A nanobody against RNA polymerase subunit omega

The starting design was a 126-residue nanobody that lay with its CDR3 loop across the helices of its target, DNA-directed RNA polymerase subunit omega from Planctomycetota. Every structure here, and every verdict on whether a mutation helped, hurt or left binding alone, was computed rather than measured.

The target sequence: MEELKEEYIINKVGGRFKLSTLIQKRLVALNAGSRPLVTIASENKMEIVLEEIKQDKIHLDMSNEVRITGEGEGGQFFDDFGGDL

The starting nanobody: QVQLVESGGGPVEAGGSLRLSCAASGRTDSIEAMAWFRQAPGKEREFLSVLRWSSGSTSIADSVKGRFTMSRDPAKITVYLQMNGLKPEDTAVYYCAAARYYLSFYVGKLDLYSDWGQGTQVTVSS

Predicted starting complex, target first:
Amino acid sequence: MEELKEEYIINKVGGRFKLSTLIQKRLVALNAGSRPLVTIASENKMEIVLEEIKQDKIHLDMSNEVRITGEGEGGQFFDDFGGDL
Amino acid sequence: QVQLVESGGGPVEAGGSLRLSCAASGRTDSIEAMAWFRQAPGKEREFLSVLRWSSGSTSIADSVKGRFTMSRDPAKITVYLQMNGLKPEDTAVYYCAAARYYLSFYVGKLDLYSDWGQGTQVTVSS
């Protein structure tokens, strides 16, 4: 099972290069003070990034920039008037 | 947390050999990989070799392939770096590192390694 973890994550992200890029850029962001997108007992940043990928919290866009998965410009701004206005 | 202690460094003549050792203690059950890096004065830390603990398999950087070999003591949490054909450009502080994850495409990145030794000086004279 441990031997298969690498392949699972590689396939989820779409390749070794994409996965390496995602990890590197996300670690830079966490080291610069970005908030973790998962809650885990560890403060180890590599563990945080790997968990973020496993939970589909982040991905690389077409320009190889890290994006929060499912978040758009209006994603956290639910206009409570959206359905009513 | 893991403590790593390197030994076996020192002065050596060009063309000579050294064997470095790195003994791990503490929370060693969490180690999935151990690696050797080196840092020459004024340079960035350079990846040399990694050993995956579950399989004992090793990978070695092209710059030292054929001259350096990594191995382990299967009875202990200890790894070795056998260095042959040493050259003055091999002069550096040699570091042992441990990682809780083995990612074959990422083994050369410092961020993978959660624990580092103090380093052991290797000085190769001409």
């Amino acid at each position: 099972m441990e031997e298969l973890k690498e392949e699972y994550i590689i396939n989820k992200v779409g390749g070794r290069f994409k996965l390496s890029t995602l990890i590197q850029k996300r670690l830079v962001a966490l080291n610069a003070g970005s908030r973790p997108l998962v809650t885990i007992a560890s403060e180890n940043k590599m563990e945080i990034v790997l968990e973020e990928i496993k939970q589909d919290k982040i991905h690389l866009d077409m320009s190889n920039e890290v994006r929060i998965t499912g978040e758009g410009e209006g994603g956290q701004f639910f206009d409570d008037f959206g359905g009513d206005l | 947390q893991v403590q790593l202690v390197e030994s076996g460094g020192g002065p050596v003549e060009a063309g000579g050999s050294l064997r470095l050792s790195c003994a791990a203690s503490g929370r060693t059950d969490s180690i999935e990989a151990m690696a050797w890096f080196r840092q020459a004065p004024g340079k960035e830390r350079e990846f040399l070799s990694v050993l995956r603990w579950s399989s004992g398999s090793t990978s070695i950087a092209d710059s030292v392939k054929g001259r350096f070999t990594m191995s382990r003591d299967p009875a202990k949490i200890t790894v070795y770096l056998q260095m042959n054909g040493l050259k003055p450009e091999d002069t550096a502080v040699y570091y042992c590192a441990a990682a809780r994850y083995y990612l074959s495409f990422y083994v050369g990145k410092l961020d993978l390694y959660s624990d580092w030794g103090q380093g052991t000086q290797v000085t190769v004279s001409s």

Residues are numbered sequentially along each chain, with no antibody scheme. The binder's R100 formed a salt bridge with target E47. Binder Y101 rested against target E47 and L50, and binder L103 also met L50. Further along the loop, S104 hydrogen-bonded to target E6, the rings of F105 and Y106 covered the helix carrying target S20 and I23, and D111 leaned on target L27.

The first candidate carried the CDR3 mutation L103I, and it came out behind the starting design in the prediction. The leucine had nestled against target L50, whereas the isoleucine variant could not be placed reliably on the target. Isoleucine is just as large and hydrophobic but branches nearer the backbone, so shape probably mattered here.

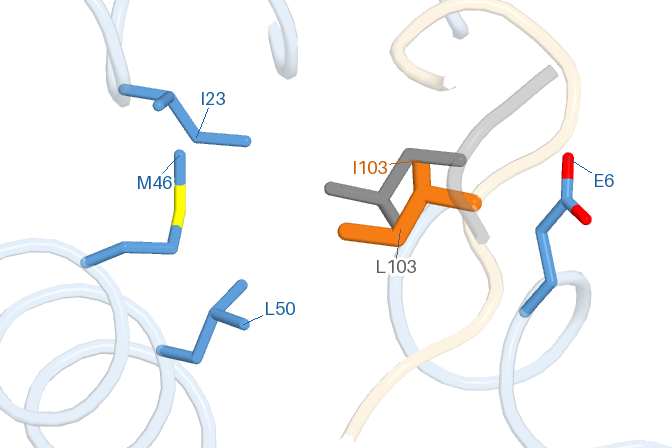
L103I is shown with target E6, I23, M46 and L50, with the old side chain in gray, the new one in orange and target residues in blue. Dashes in these pictures mark polar contacts in a single prediction; the text goes by what most predictions agree on, which may be fewer bonds.

With L103A at the same position, computed binding also went down, and the pose was again uncertain. A methyl group is probably too short to reach target L50 as leucine had, so leucine stayed.

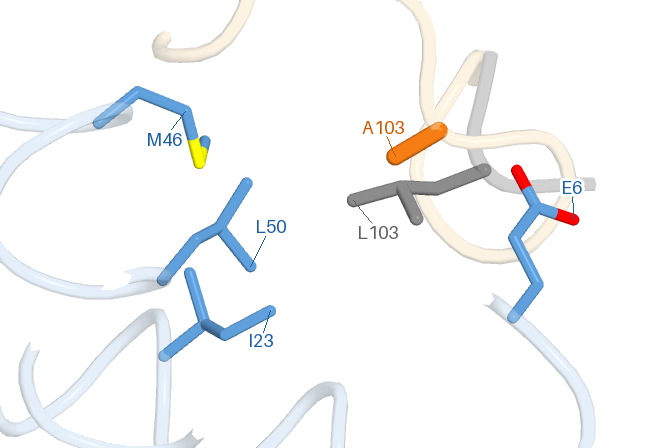
L103A is shown with target E6, I23, M46 and L50.

One residue along, S104Q came out behind in the prediction. Serine had hydrogen-bonded to target E6 through both its backbone and its hydroxyl, and the glutamine variant had no dependable binding mode. Glutamine can donate hydrogen bonds too, but its length may not suit so close an approach.

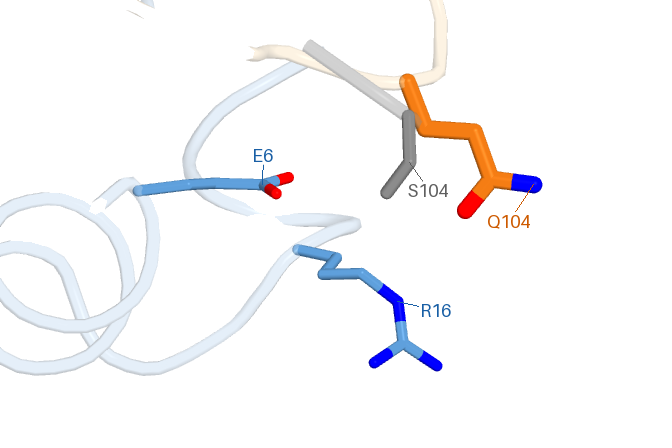
S104Q is shown beside target E6 and R16.

In CDR2, R52E left computed binding about where it was. The arginine had only grazed target E2 and E3, and the glutamate made no lasting contact. Reversing the charge beside these acidic residues might have been costly, but the position seemed too peripheral to matter much. Arginine was retained.

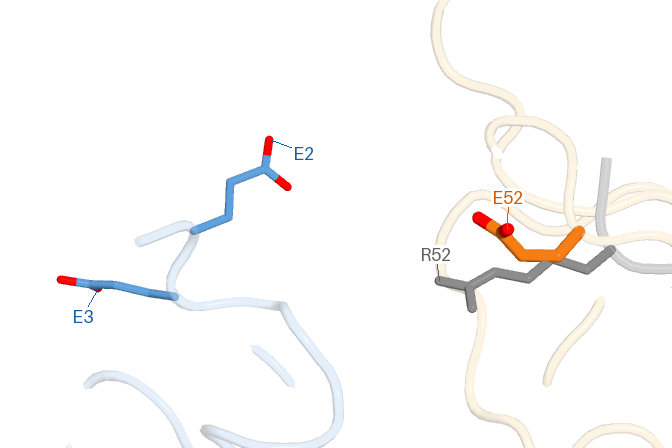
R52E is shown near target E2 and E3.

Back in CDR3, G108Y came out level in the prediction and was not kept. Glycine had made no consistent contact, and even a large tyrosine only brushed target S20, so the extra bulk added little interface.

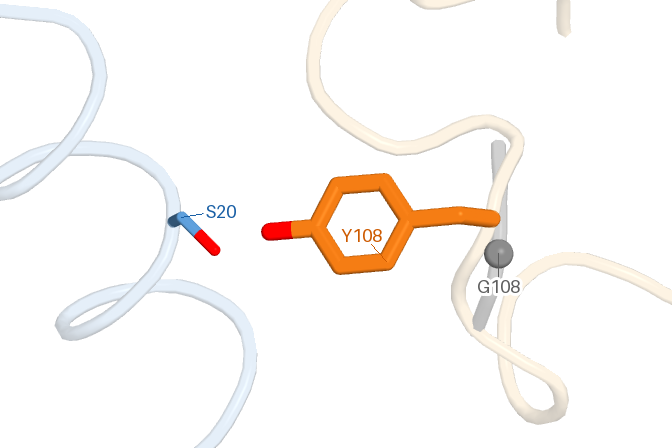
G108Y is shown with target S20.

The next candidate combined Y101I, K109L, L112T and S114A, all in CDR3, and computed binding went up. I101 kept the tyrosine's contacts with target E47 and L50 and added M46, a natural partner for an aliphatic side chain. L109 traded a faint contact with target Q24 for faint ones with L27 and M46. T112 skimmed target N44 as well as M46, and A114 settled against N44, which serine had hardly reached.

Elsewhere, binder R100 gained a hydrogen bond to target S42 and packing against E47, binder L103 reached target E6, and binder Y106 lost its packing against target Q24. The mutations arrived together, so this comparison could credit none individually. All four were carried forward in the best design so far.

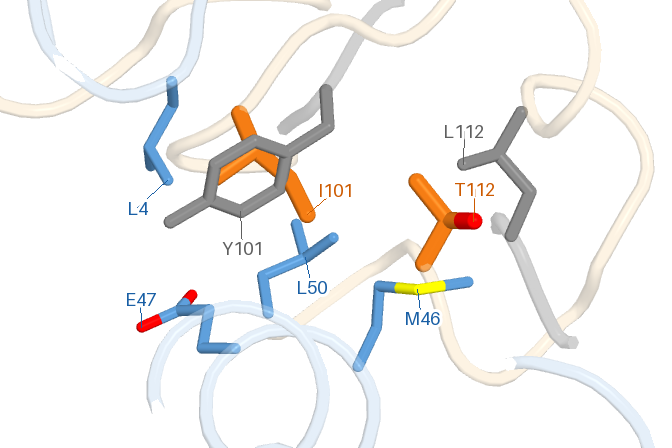
Y101I and L112T are shown with target L4, M46, E47 and L50.

On that background, Y106K sent computed binding sharply down. The tyrosine had lain against target S20, I23 and M46 and hydrogen-bonded to the backbone of S20. With lysine, no convincing complex emerged. A positive charge near target R16 may have been unwelcome, though that is only an inference.

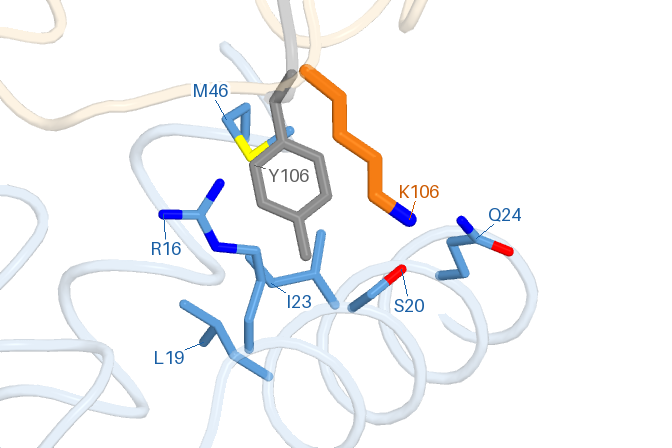
Y106K is laid onto the earlier design's pose, with target R16, S20, I23 and M46.

A candidate with R100Q, Y102H, F105L and Y106H came out far behind in the prediction and had no trustworthy pose. It removed the charge that paired with target E47, altered a light contact with E6, and replaced the side chains lying against R16, S20, I23 and M46. Any of these changes could have contributed, and their effects could not be separated.

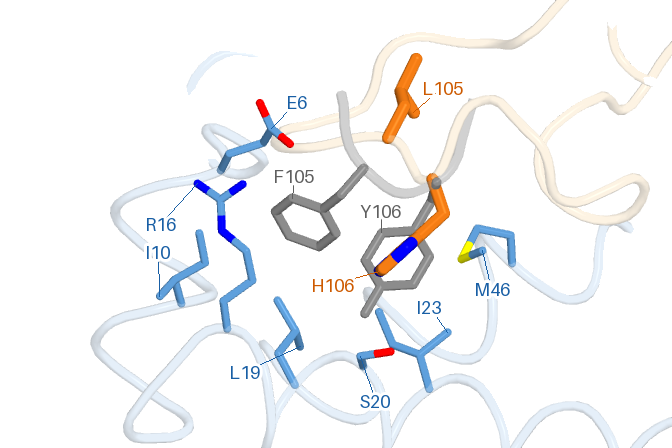
Y106H and F105L are laid onto the earlier design's pose, with target R16, L19, S20, I23 and M46.

With S104N, computed binding fell steeply. Serine's hydrogen bonds to target E6 gave way to an uncertain placement of the whole binder. Asparagine is shorter than glutamine, yet neither amide served, which suggested that this spot needed serine's compact hydroxyl and that polarity alone was not enough.

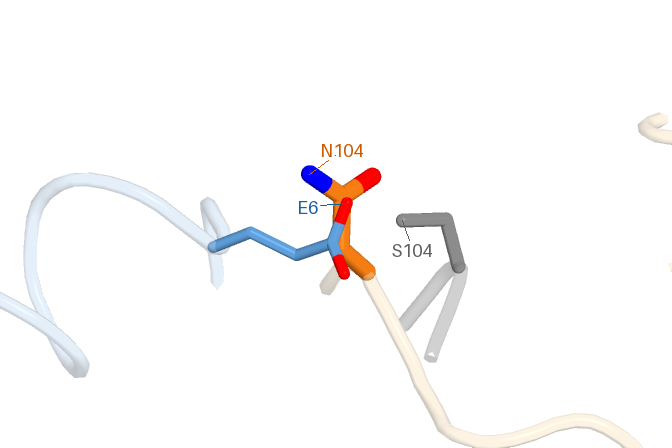
S104N is laid onto the earlier design's pose beside target E6.

The candidate with L103R came out far behind the best design so far in the prediction. Leucine had been touching target E6 and L50, and the arginine variant found no reliable fit. Although E6 offered an opposite charge, a long, charged side chain was probably a poor substitute against the hydrophobic L50.

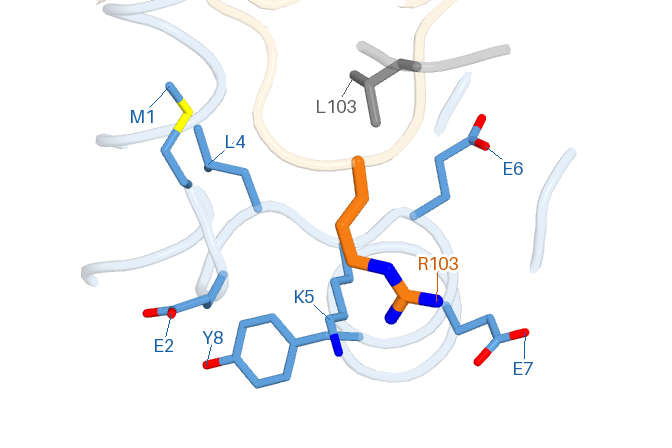
L103R is laid onto the earlier design's pose, with target residues including E2, K5, E6 and E7.

Y106D left computed binding essentially unchanged and was not adopted. Aspartate still met target M46 but gave up the tyrosine's contacts with S20 and I23, including the hydrogen bond, while binder F105 gained contact with S20. Evidently the ring was dispensable, and its loss alone could not explain the earlier result with lysine.

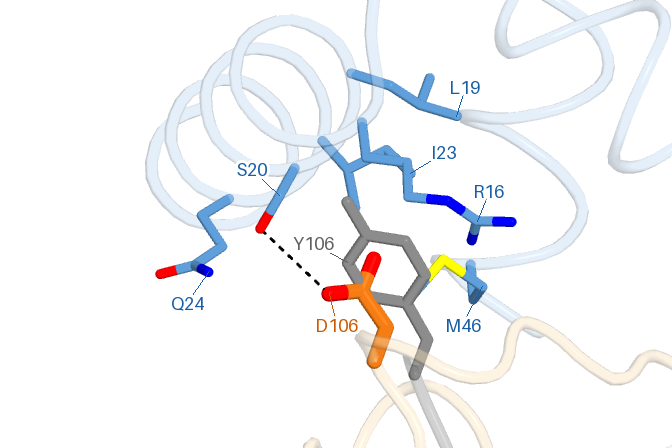
Y106D is shown with target R16, S20, I23 and M46.

Y106G removed that side chain altogether, and it came out far ahead in the prediction. Glycine held none of the tyrosine's contacts, but the neighbouring F105 now lay against target S20 and I23, and binder D111 reached target K45. The extra room, or glycine's backbone freedom, may have let the rest of the loop seat better. A residue with many contacts can still be in its neighbours' way. This became the best design so far.

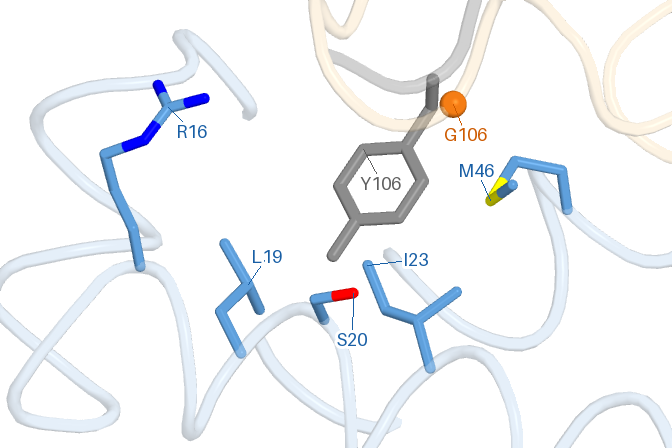
Y106G is shown with target R16, L19, S20, I23 and M46.

Next came I101E, and computed binding went down by a wide margin. Isoleucine had covered target M46, E47 and L50, while the glutamate variant could not be positioned with confidence. A carboxylate there would face hydrophobic side chains and the like charge of E47, a plausible reason for the loss.

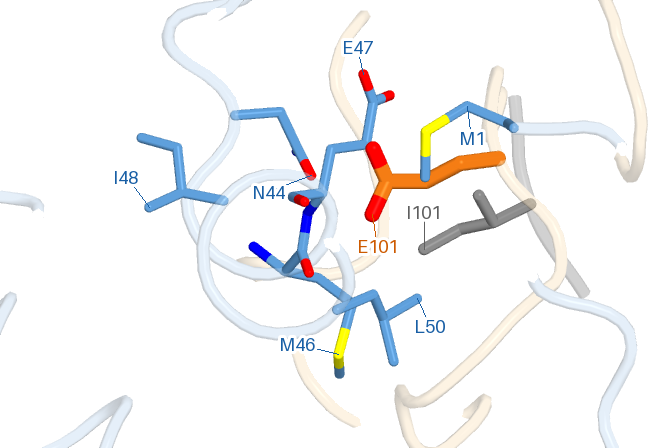
I101E is laid onto the earlier design's pose, with target M46, E47 and L50.

T112L restored the starting residue at that position and came out far behind in the prediction. Threonine had only skimmed target N44 and M46. Leucine pressed against M46, as binder L103 and L109 now did too, and binder R52 met target E2. However, binder Y113 lost its backbone hydrogen bond to target N44, A114 lost its packing there, and D111 let go of target K45. Threonine stayed, its apparent value being to let this end of the loop lie close to N44.

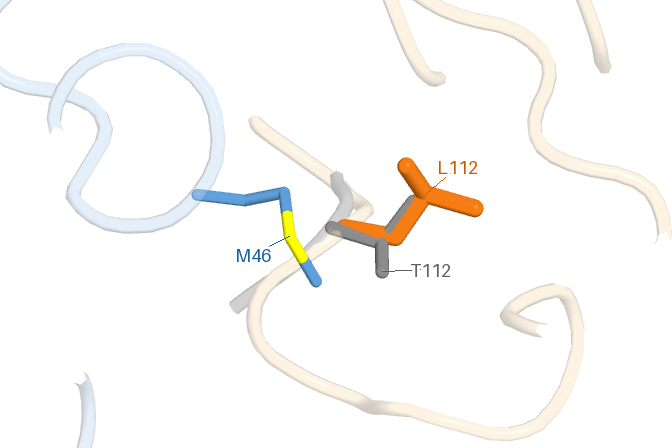
T112L is shown against target M46.

With F105I, computed binding went up. Phenylalanine had touched target E6, L19, S20 and I23, whereas isoleucine kept only L19 and S20. The contacts alone did not explain the gain, although a compact aliphatic group may have fitted the helix surface more comfortably. The mutation joined the best design so far.

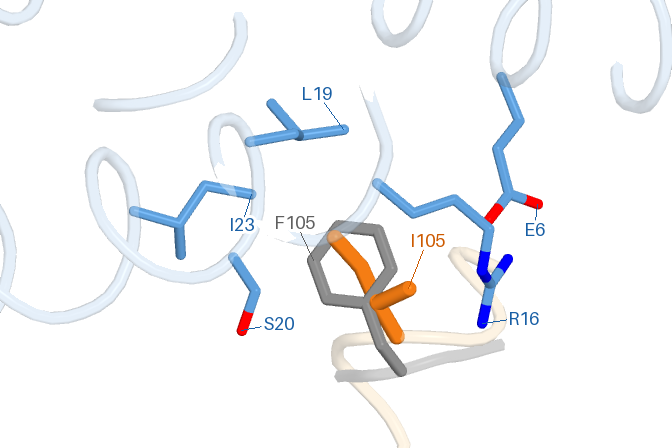
F105I is shown with target E6, R16, L19, S20 and I23.

Another candidate brought together I101Y, Y102L, G106P and T112S, and it fell far behind in the prediction, with no credible pose. Beforehand, I101 had rested on target M46 and E47, and the other three residues had made only glancing contacts, among them target E6, N44 and M46. Proline could have restricted a backbone that glycine left free, but no single mutation could be blamed.

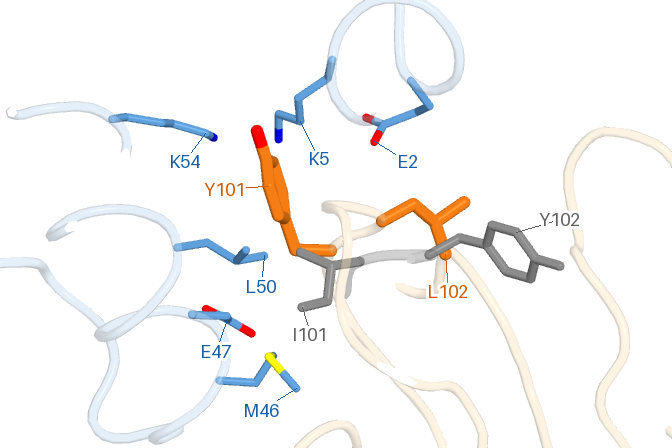
I101Y and Y102L are laid onto the earlier design's pose, with target E2, K5, M46, E47 and L50.

In CDR1, E32S made no appreciable difference to computed binding. Both side chains merely grazed target E2, so there was probably little repulsion to relieve. Binder L109 gained contact with target Q24 without evident benefit, and glutamate was kept.

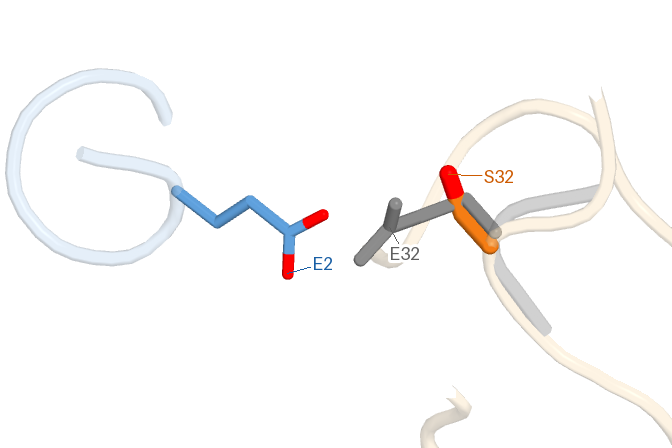
E32S is shown near target E2.

The CDR3 mutation D111A came out behind in the prediction. Alanine preserved the contact with target L27 and the backbone hydrogen bond to N44, but lost aspartate's hydrogen bond to N31 and its packing against K45. Binder Y113's backbone bond to target N44 also disappeared. The carboxylate thus seemed to help hold this whole stretch in place, and it was retained.

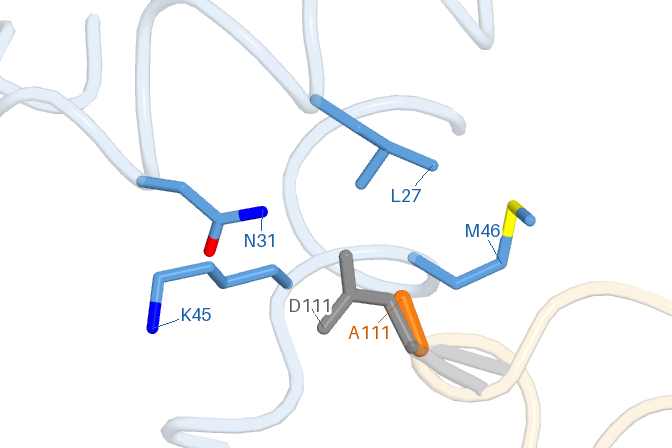
D111A is shown with target L27, N31, K45 and M46.

G106A came out about even with the best design so far in the prediction. The added methyl rested on target M46, which glycine had only brushed. That alanine was tolerated suggested that small size mattered more here than glycine's special flexibility. Glycine remained.

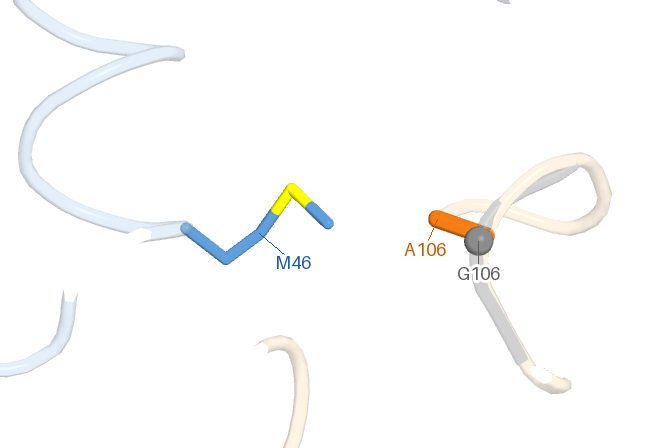
G106A is shown beside target M46.

The best design overall therefore carried Y101I, F105I, Y106G, K109L, L112T and S114A, all in CDR3. It came out far ahead of the starting design in the prediction, and its interface was modelled with confidence.

Its sequence: QVQLVESGGGPVEAGGSLRLSCAASGRTDSIEAMAWFRQAPGKEREFLSVLRWSSGSTSIADSVKGRFTMSRDPAKITVYLQMNGLKPEDTAVYYCAAARIYLSIGVGLLDTYADWGQGTQVTVSS

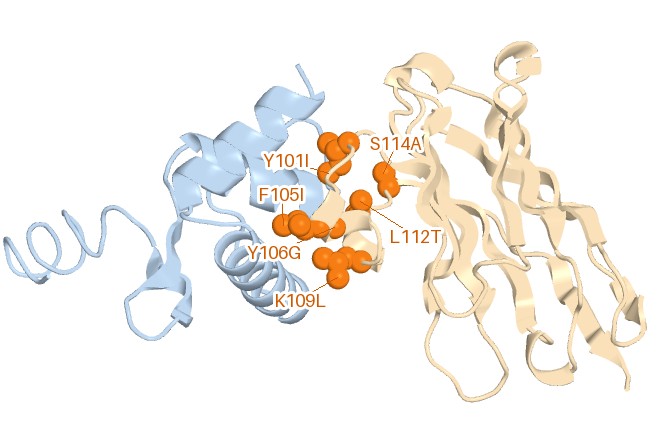
The whole final complex is shown with the target in pale blue, the binder in pale orange and the side chains that differ from the start as orange spheres.

What the predictions favored for this target was a closely seated CDR3 with aliphatic side chains between polar anchors. Binder R100 supplied a positive charge for target E47 and a hydrogen bond to S42. Binder S104 offered a small hydroxyl, and in the final complex this residue bonded to target E6 and R16. Binder D111 bonded to target N31, while the backbones of D111 and Y113 held target N44, with A114 alongside and threonine preferred over leucine at 112. Among these anchors, binder I101 and L109 met target M46, L103 met target E6 and L50, and I105 met target L19 and S20. Binder position 106 did best with glycine or alanine.

The predictions disfavored glutamate at binder position 101, isoleucine, alanine or arginine at 103, amides at 104, lysine at 106 and alanine at 111. The mutations tried in CDR1 and CDR2 changed little, although binder R52 ended in a salt bridge with target E3. Above all, extra bulk and extra hydrophobic contact were no guarantee of better computed binding, particularly when they came at the expense of the loop's hold around target N44.